# Side-chain swaps in a nanobody against a bacterial DUF4878 domain-containing protein

Target sequence: MNLARRIRLVTACATLLVLGLSTTATAKPVTPEAGTVYETLYNGLKAVADGKFDVFVDKFCSKDKLCPTDQAIKSLKKYNLPAAQRQAPKCLKGANLEVTKVDGDPASDDNVKIFIQCDERGMPRPYQLVKEGGKWMFKNIY

Starting nanobody (VHH): QVQLQESGGGLVQPGGSLRLSCAASGTDFPPFRMGWYRQAPGKERELVASIFWYGYAEYAESVEGRFTISRDNVKNTLYLQMNSLKPEDTAMYYCRDETDDSWGQGTQVTVSS

Predicted complex (target, then binder):
């Protein structure tokens, strides 16, 4: 065996590592598939964008972290959701979300952070989601 | 994972002022909601103030009018301006990212003559 074969194997391994790192830096269009966290993320943002705040609270709001009490829900609807309503349309790219990074594994974890490129010149927004009763729910809403 | 580091605690006389800071790292985007909590000896940790990314703030009744929470979303830094300090404000003060339940290690505030 010559030295050139060993060098090529090392280069291939380094190339695979670089490709793995590159997938976390570039926005990818993601279509919200039924039953996935992306379905919740898209439909929750859509509900807020459409001013359907009661739908967001009922269907998409974590009962533990974002909507734990009637007082928290009233505050959310009065202050947070109107601000989020002005921002959410920026995240809805036709039928898709532009995902730049996922912290956690939605297939196996119950708590994940999904970074969405909403503003073309802004930083990706880190939406946090948790599985409650088998459904993905929002822990925050920008 | 967000990492939080408090600073600015110390010893101050009644009626004095302190400004606490909390540097957030491990994230580039401003955290959704941040809070200051305090724990006096023998007491449970209690919320002092919280602030959302868009600037809306809420205060415990015991500090309203005396304390001001603020944040700098460019520096990812949270502040607590504490004015008209009283001995009952003596506590360990903690910074928290309210969404991922990250806590700082705390900074001691002691109000004593």
């Amino acid at each position: 065996m010559n030295l050139a074969r060993r060098i090529r194997l090392v280069t291939a391994c380094a190339t695979l590592l670089v490709l793995g790192l590159s997938t976390t830096a570039t926005a990818k269009p993601v279509t919200p598939e039924a039953g996935t966290v992306y379905e919740t993320l898209y439909n929750g943002l859509k509900a807020v964008a459409d001013g359907k705040f009661d739908v967001f609270v009922d269907k998409f709001c974590s009962k533990d972290k974002l909507c734990p009490t009637d007082q928290a829900i009233k505050s959310l609807k009065k202050y947070n959701l109107p601000a989020a309503q002005r921002q959410a349309p920026k995240c809805l790219k036709g039928a898709n979300l532009e995902v730049t990074k996922v912290d956690g594994d939605p297939a196996s974890d119950d708590n994940v952070k999904i970074f969405i490129q909403c503003d073309e010149r802004g930083m990706p927004r880190p939406y946090q989601l948790v599985k409650e009763g088998g459904k993905w729910m929002f822990k925050n809403i920008y | 994972q967000v990492q939080l580091q408090e600073s600015g605690g110390g010893l101050v006389q009644p009626g004095g002022s302190l400004r606490l800071s909390c540097a957030a790292s491990g994230t580039d985007f401003p955290p959704f909601r941040m809070g200051w909590y305090r724990q006096a000896p023998g007491k449970e940790r209690e919320l002092v103030a919280s602030i959302f990314w868009y600037g809306y703030a809420e205060y415990a009744e015991s500090v309203e009018g005396r304390f001001t929470i603020s944040r700098d979303n460019v520096k990812n830094t949270l502040y607590l301006q504490m004015n008209s300090l009283k001995p009952e404000d003596t506590a360990m003060y903690y910074c928290r990212d309210e969404t991922d339940d990250s806590w700082g290690q705390g900074t001691q505030v002691t109000v004593s003559s």

The target site combines a helical face (Q71, A72, S75, L76, Y79, N80), strand residues including P126 and Q128, and loops around K65 and K139 to Y142. In the starting binder, CDR1 residues F29 and F32 and CDR2 residue W53 surround target Y142. Binder Y54 meets the helix, and T99 in CDR3 lies against target Q128 and K139.

Numbering runs sequentially along each chain, without an antibody scheme. All structures and binding effects here are computed, not measured. Each variant is compared with the parent sequence, meaning the best design so far.

## D28L

How does predicted affinity change with D28L?

Result: It holds steady. Binder residue 28, in CDR1, touches target M123 as either aspartate or leucine, so this contact seems indifferent to charge. The parent sequence keeps D28.

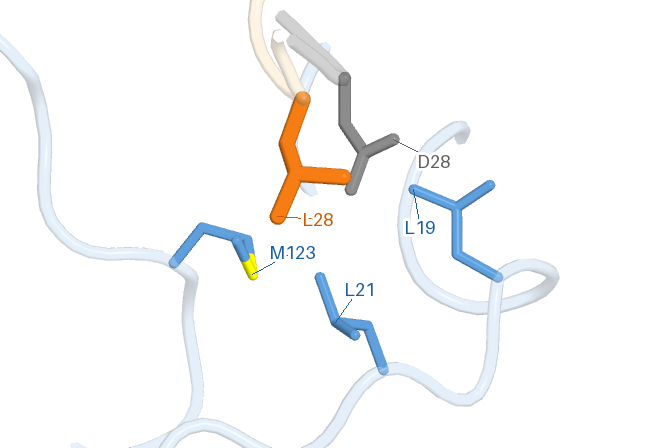
D28L near target M123, with the old side chain gray, the new one orange and target residues blue. Each close-up shows one of several predicted models, with close polar atoms joined by dashes; the text goes by what most predictions agree on, which may be fewer bonds.

## D28I/F29A

Is the D28I/F29A variant predicted to bind more tightly or more loosely than the parent sequence?

Result: Far more loosely. Binder F29 normally rests against target R125, P126 and Y142, and the variant cannot be placed reliably. Losing that ring is a plausible cause, since position 28 tolerates leucine, but isoleucine may contribute. Neither swap is kept.

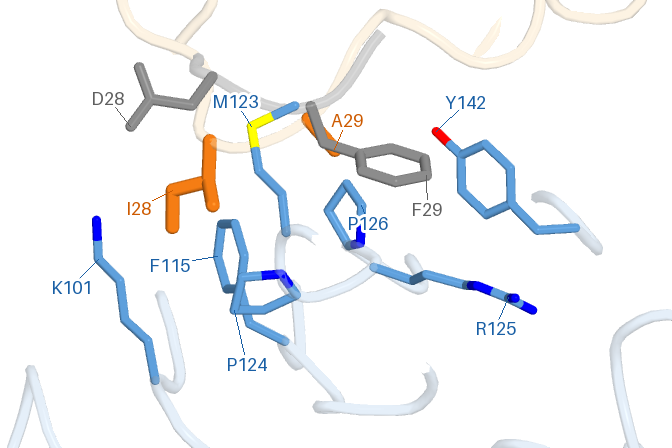
D28I/F29A overlaid on the parent pose, near target M123, R125, P126 and Y142.

## F29D/P30G

If the binder carried F29D/P30G, would its modelled binding get stronger?

Result: No, it would weaken greatly. No dependable binding arrangement emerges, and the pair is dropped. Aspartate puts a charge where the ring met target P126 and Y142, while glycine may loosen CDR1 where binder P30 makes a backbone hydrogen bond to Y142. Either could be responsible.

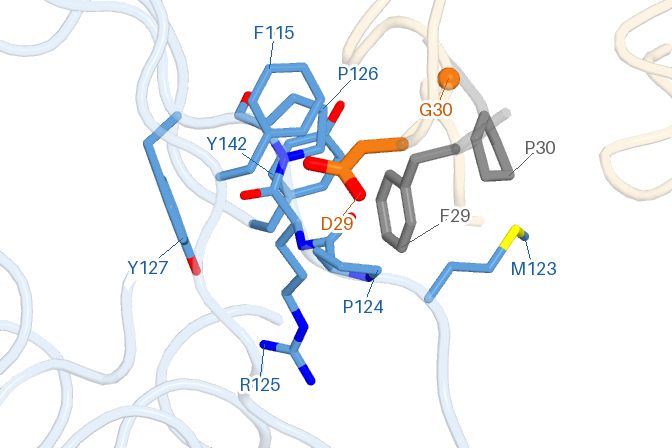
F29D/P30G overlaid on the parent pose, near target R125, P126 and Y142.

## F52S/T99Q

Would F52S/T99Q hurt how this binder sticks to the target?

Result: Yes, it is predicted to hurt. Binder F52, in CDR2, has no consistent target contact in the parent sequence, whereas T99 touches target Q128 and K139 and makes a backbone hydrogen bond to K139. The variant's placement is uncertain, and the two effects cannot be separated. Both swaps are discarded.

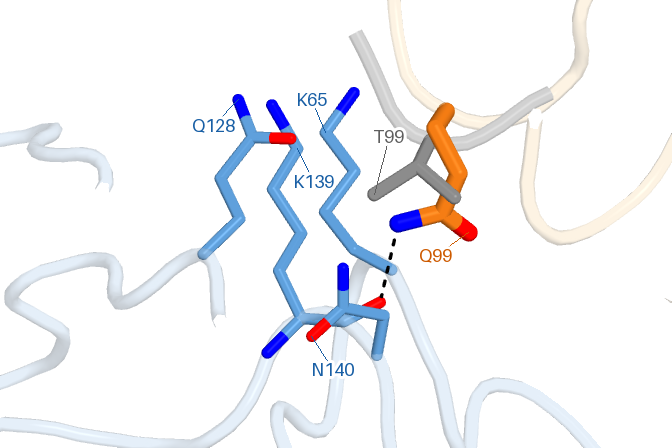
The T99Q swap of this pair, near target K65, Q128, K139 and N140.

## E98M

Is predicted binding gained or reduced with E98M?

Result: Gained. Binder E98, in CDR3, only grazes target K65, and methionine finds no steady partner here. However, the binder shifts, and its D100 gains a hydrogen bond to target Q128. The benefit may therefore be indirect, through how this acidic loop settles. E98M joins the parent sequence.

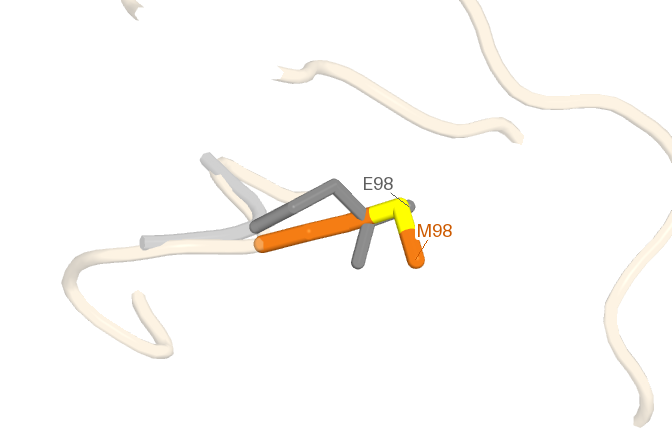
E98M, with no target residue close enough to be drawn.

## F29P

True or false: compared with the parent sequence, F29P changes predicted binding very little.

Result: False; predicted binding improves. Proline keeps the contacts with target P126 and Y142 but gives up R125. The pose shifts, and binder P30 loses its backbone hydrogen bond to Y142. These losses do not explain a gain; perhaps proline stiffens CDR1 while still offering a nonpolar ring. F29P is carried forward.

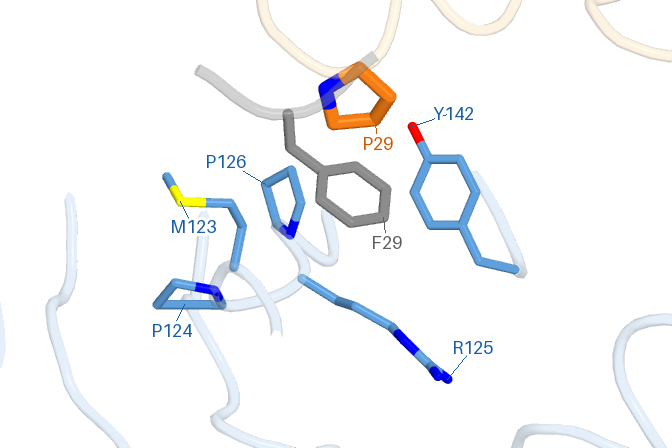
F29P beside target R125, P126 and Y142.

## D100S

What happens to predicted affinity with D100S?

Result: It falls sharply. Binder D100, in CDR3, forms a salt bridge with target K113 and a hydrogen bond to Q128. Serine is shorter and neutral, so it probably cannot replace these links, and the variant has no reliable pose. D100 stays.

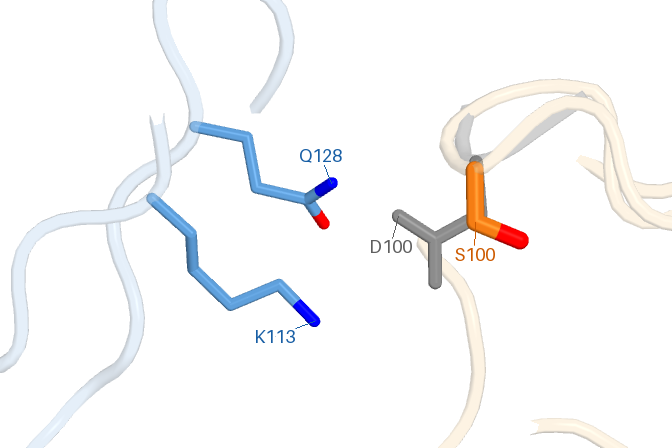
D100S overlaid on the parent pose, near target K113 and Q128.

## T99Q

Relative to the parent sequence, is T99Q alone expected to give a tighter or a looser binder?

Result: Looser. Glutamine keeps the backbone hydrogen bond to target K139 and adds a bond to that residue's backbone, but loses threonine's close fit against Q128 and K139. A compact side chain appears to matter more than the extra bond. T99 is retained.

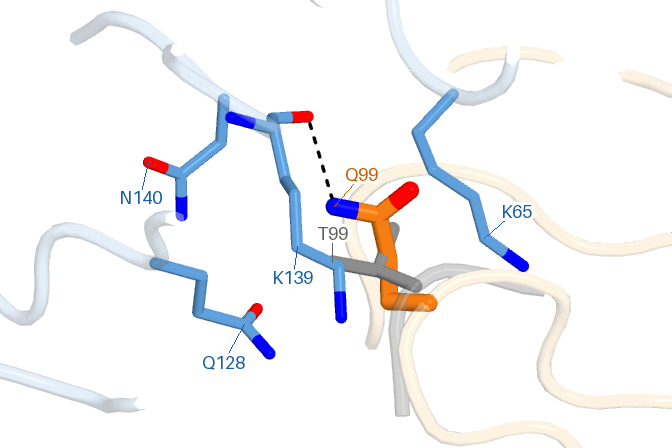
T99Q among target K65, Q128, K139 and N140.

## F32Y/D100Y

Would predicted binding get stronger with F32Y/D100Y?

Result: No, it would get much weaker. Binder F32 nestles among target L66, N140, I141 and Y142, where an added hydroxyl may not fit. D100Y removes the charge paired with target K113. The variant cannot be positioned with confidence and is set aside. Since losing D100 is already costly with serine, F32Y cannot be judged separately.

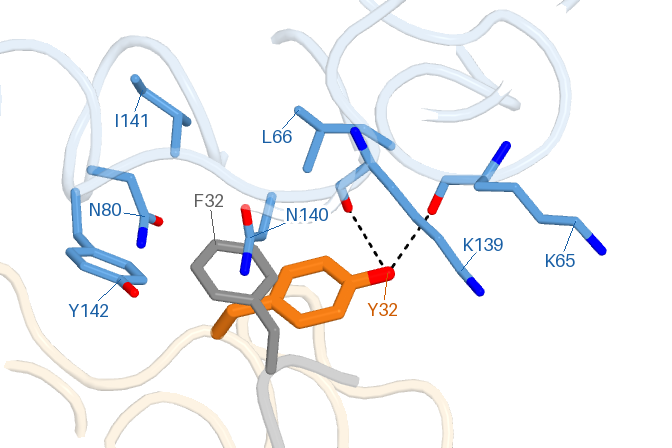
The F32Y swap of this pair, near target L66, N140, I141 and Y142.

## F52Q/Y56Q

Would F52Q/Y56Q harm the binder's hold on the target?

Result: Yes, it is predicted to do so severely. In the current parent sequence, F52 touches target L66, and Y56 lies along target Q71, A72 and S75. Two flexible, polar glutamines probably cover this surface less well than the CDR2 rings, though their shares are unknown. No trustworthy pose results, and both rings stay.

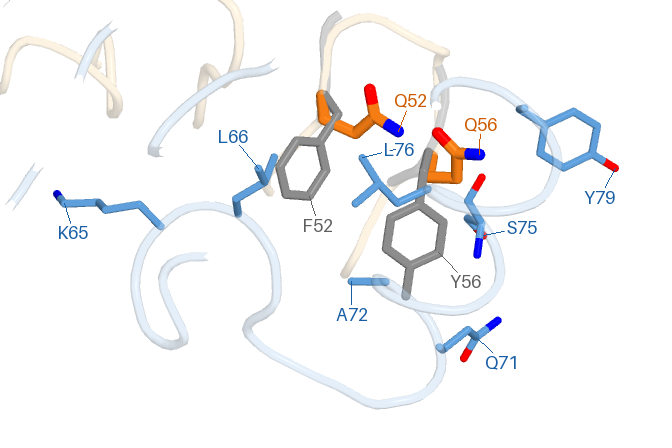
F52Q/Y56Q overlaid on the parent pose, near target L66, Q71, A72 and S75.

## Y54W

Is modelled binding gained or reduced with Y54W?

Result: Greatly reduced. Binder Y54 sits against target S75, L76 and N80, and with tryptophan the binder's placement becomes uncertain. The larger ring may be hard to accommodate in CDR2 as it stands. The parent sequence is unchanged.

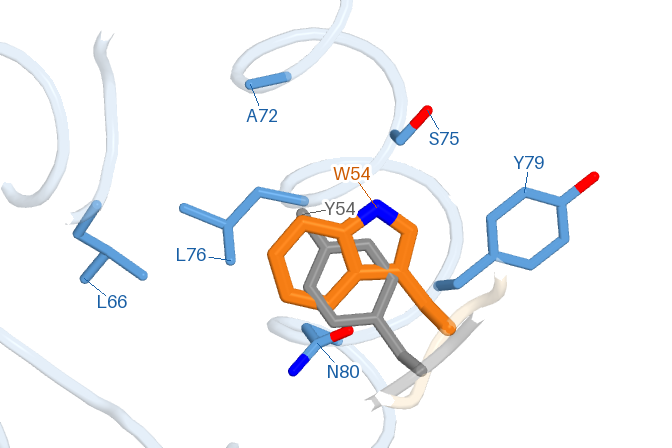
Y54W beside target S75, L76, Y79 and N80.

## T99Y

True or false: T99Y makes little difference to predicted binding.

Result: False; predicted binding deteriorates badly. Tyrosine is much bulkier than the threonine tucked against target Q128 and K139, and no convincing pose is found. Like the glutamine result, this suggests a spot suited to a small residue. T99 stays.

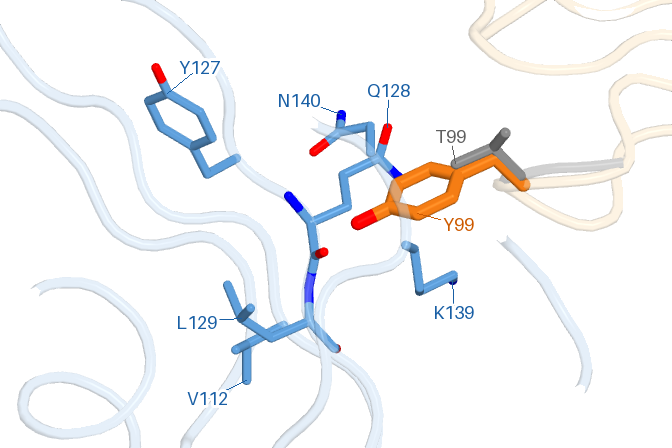
T99Y overlaid on the parent pose, near target Q128, K139 and N140.

## W53Y/Y54W

How does predicted affinity respond to W53Y/Y54W?

Result: It rises. Binder Y53 preserves the contact with target Y142, while W54 keeps those with S75, L76 and N80 and adds a hydrogen bond to S75. Y54W alone fares very poorly, so its effect depends on position 53, where a smaller ring may make room. W53Y is untested alone. Both swaps enter the parent sequence.

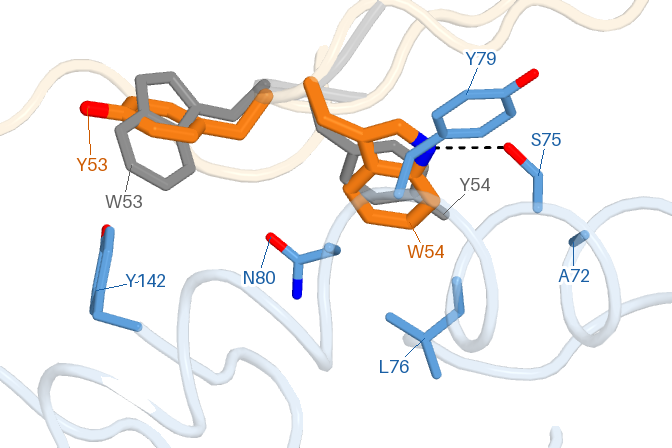
W53Y/Y54W near target S75, L76, N80 and Y142.

## Y56F

Is the Y56F variant a tighter or a looser binder in the predictions?

Result: Neither; predicted affinity roughly matches the parent sequence. Phenylalanine covers the same target residues, Q71, A72 and S75, and binder F52 gains a contact with A72. The hydroxyl seems dispensable, but the swap is not adopted.

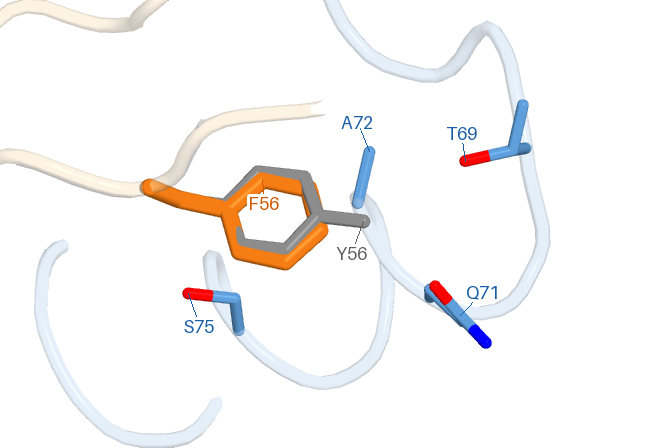
Y56F beside target T69, Q71, A72 and S75.

## D101Y

If the binder carried D101Y, would its computed binding strengthen?

Result: No, it would weaken greatly. Binder D101, in CDR3, forms a salt bridge with target K65. Tyrosine instead meets target P68 and A72 in a different pose, which apparently cannot compensate for the lost charge pair. D101 stays.

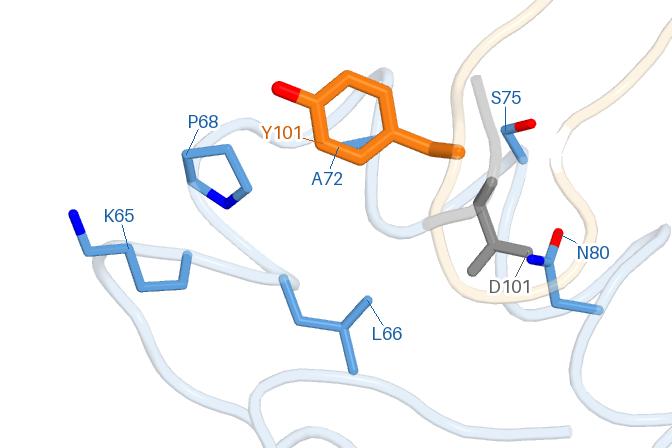
D101Y with the parent binder overlaid on the new pose, near target K65, P68 and A72.

## The best design and what the target favors

The best design carries F29P/W53Y/Y54W/E98M. Its interface is modelled with confidence, and it is predicted to bind far better than the start.

Final sequence: QVQLQESGGGLVQPGGSLRLSCAASGTDPPPFRMGWYRQAPGKERELVASIFYWGYAEYAESVEGRFTISRDNVKNTLYLQMNSLKPEDTAMYYCRDMTDDSWGQGTQVTVSS

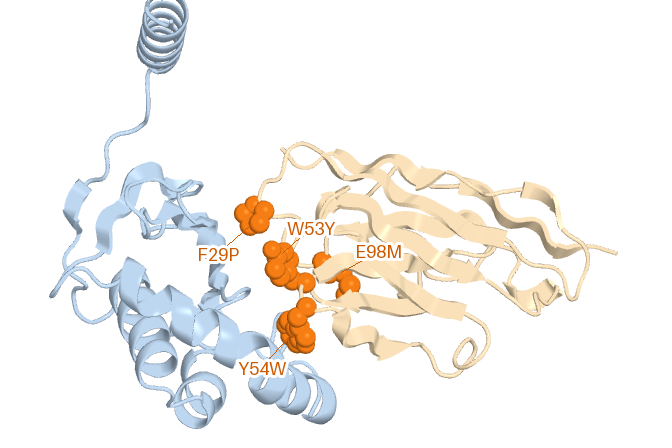
The final complex, with the target pale blue, the binder pale orange and the side chains of F29P/W53Y/Y54W/E98M as orange spheres.

The predictions favor rings around target Y142, supplied by binder P29, F32 and Y53. They also favor an aromatic CDR2: F52 against target L66 and P68, with W54 and either tyrosine or phenylalanine at 56 along the helix.

In CDR3 they favor methionine at 98, whose backbone hydrogen-bonds to target K65 in the final model, compact threonine at 99, and aspartates at 100 and 101. Binder D101 pairs with target K65, and D100 bonds to target Q128, although its earlier salt bridge to K113 is not seen in the final model.

The predictions argue against removing either aspartate, enlarging T99, replacing both rings at 52 and 56 with glutamine, or placing W54 beside W53. Alanine and aspartate at 29 also look risky, though each is tested only alongside another swap.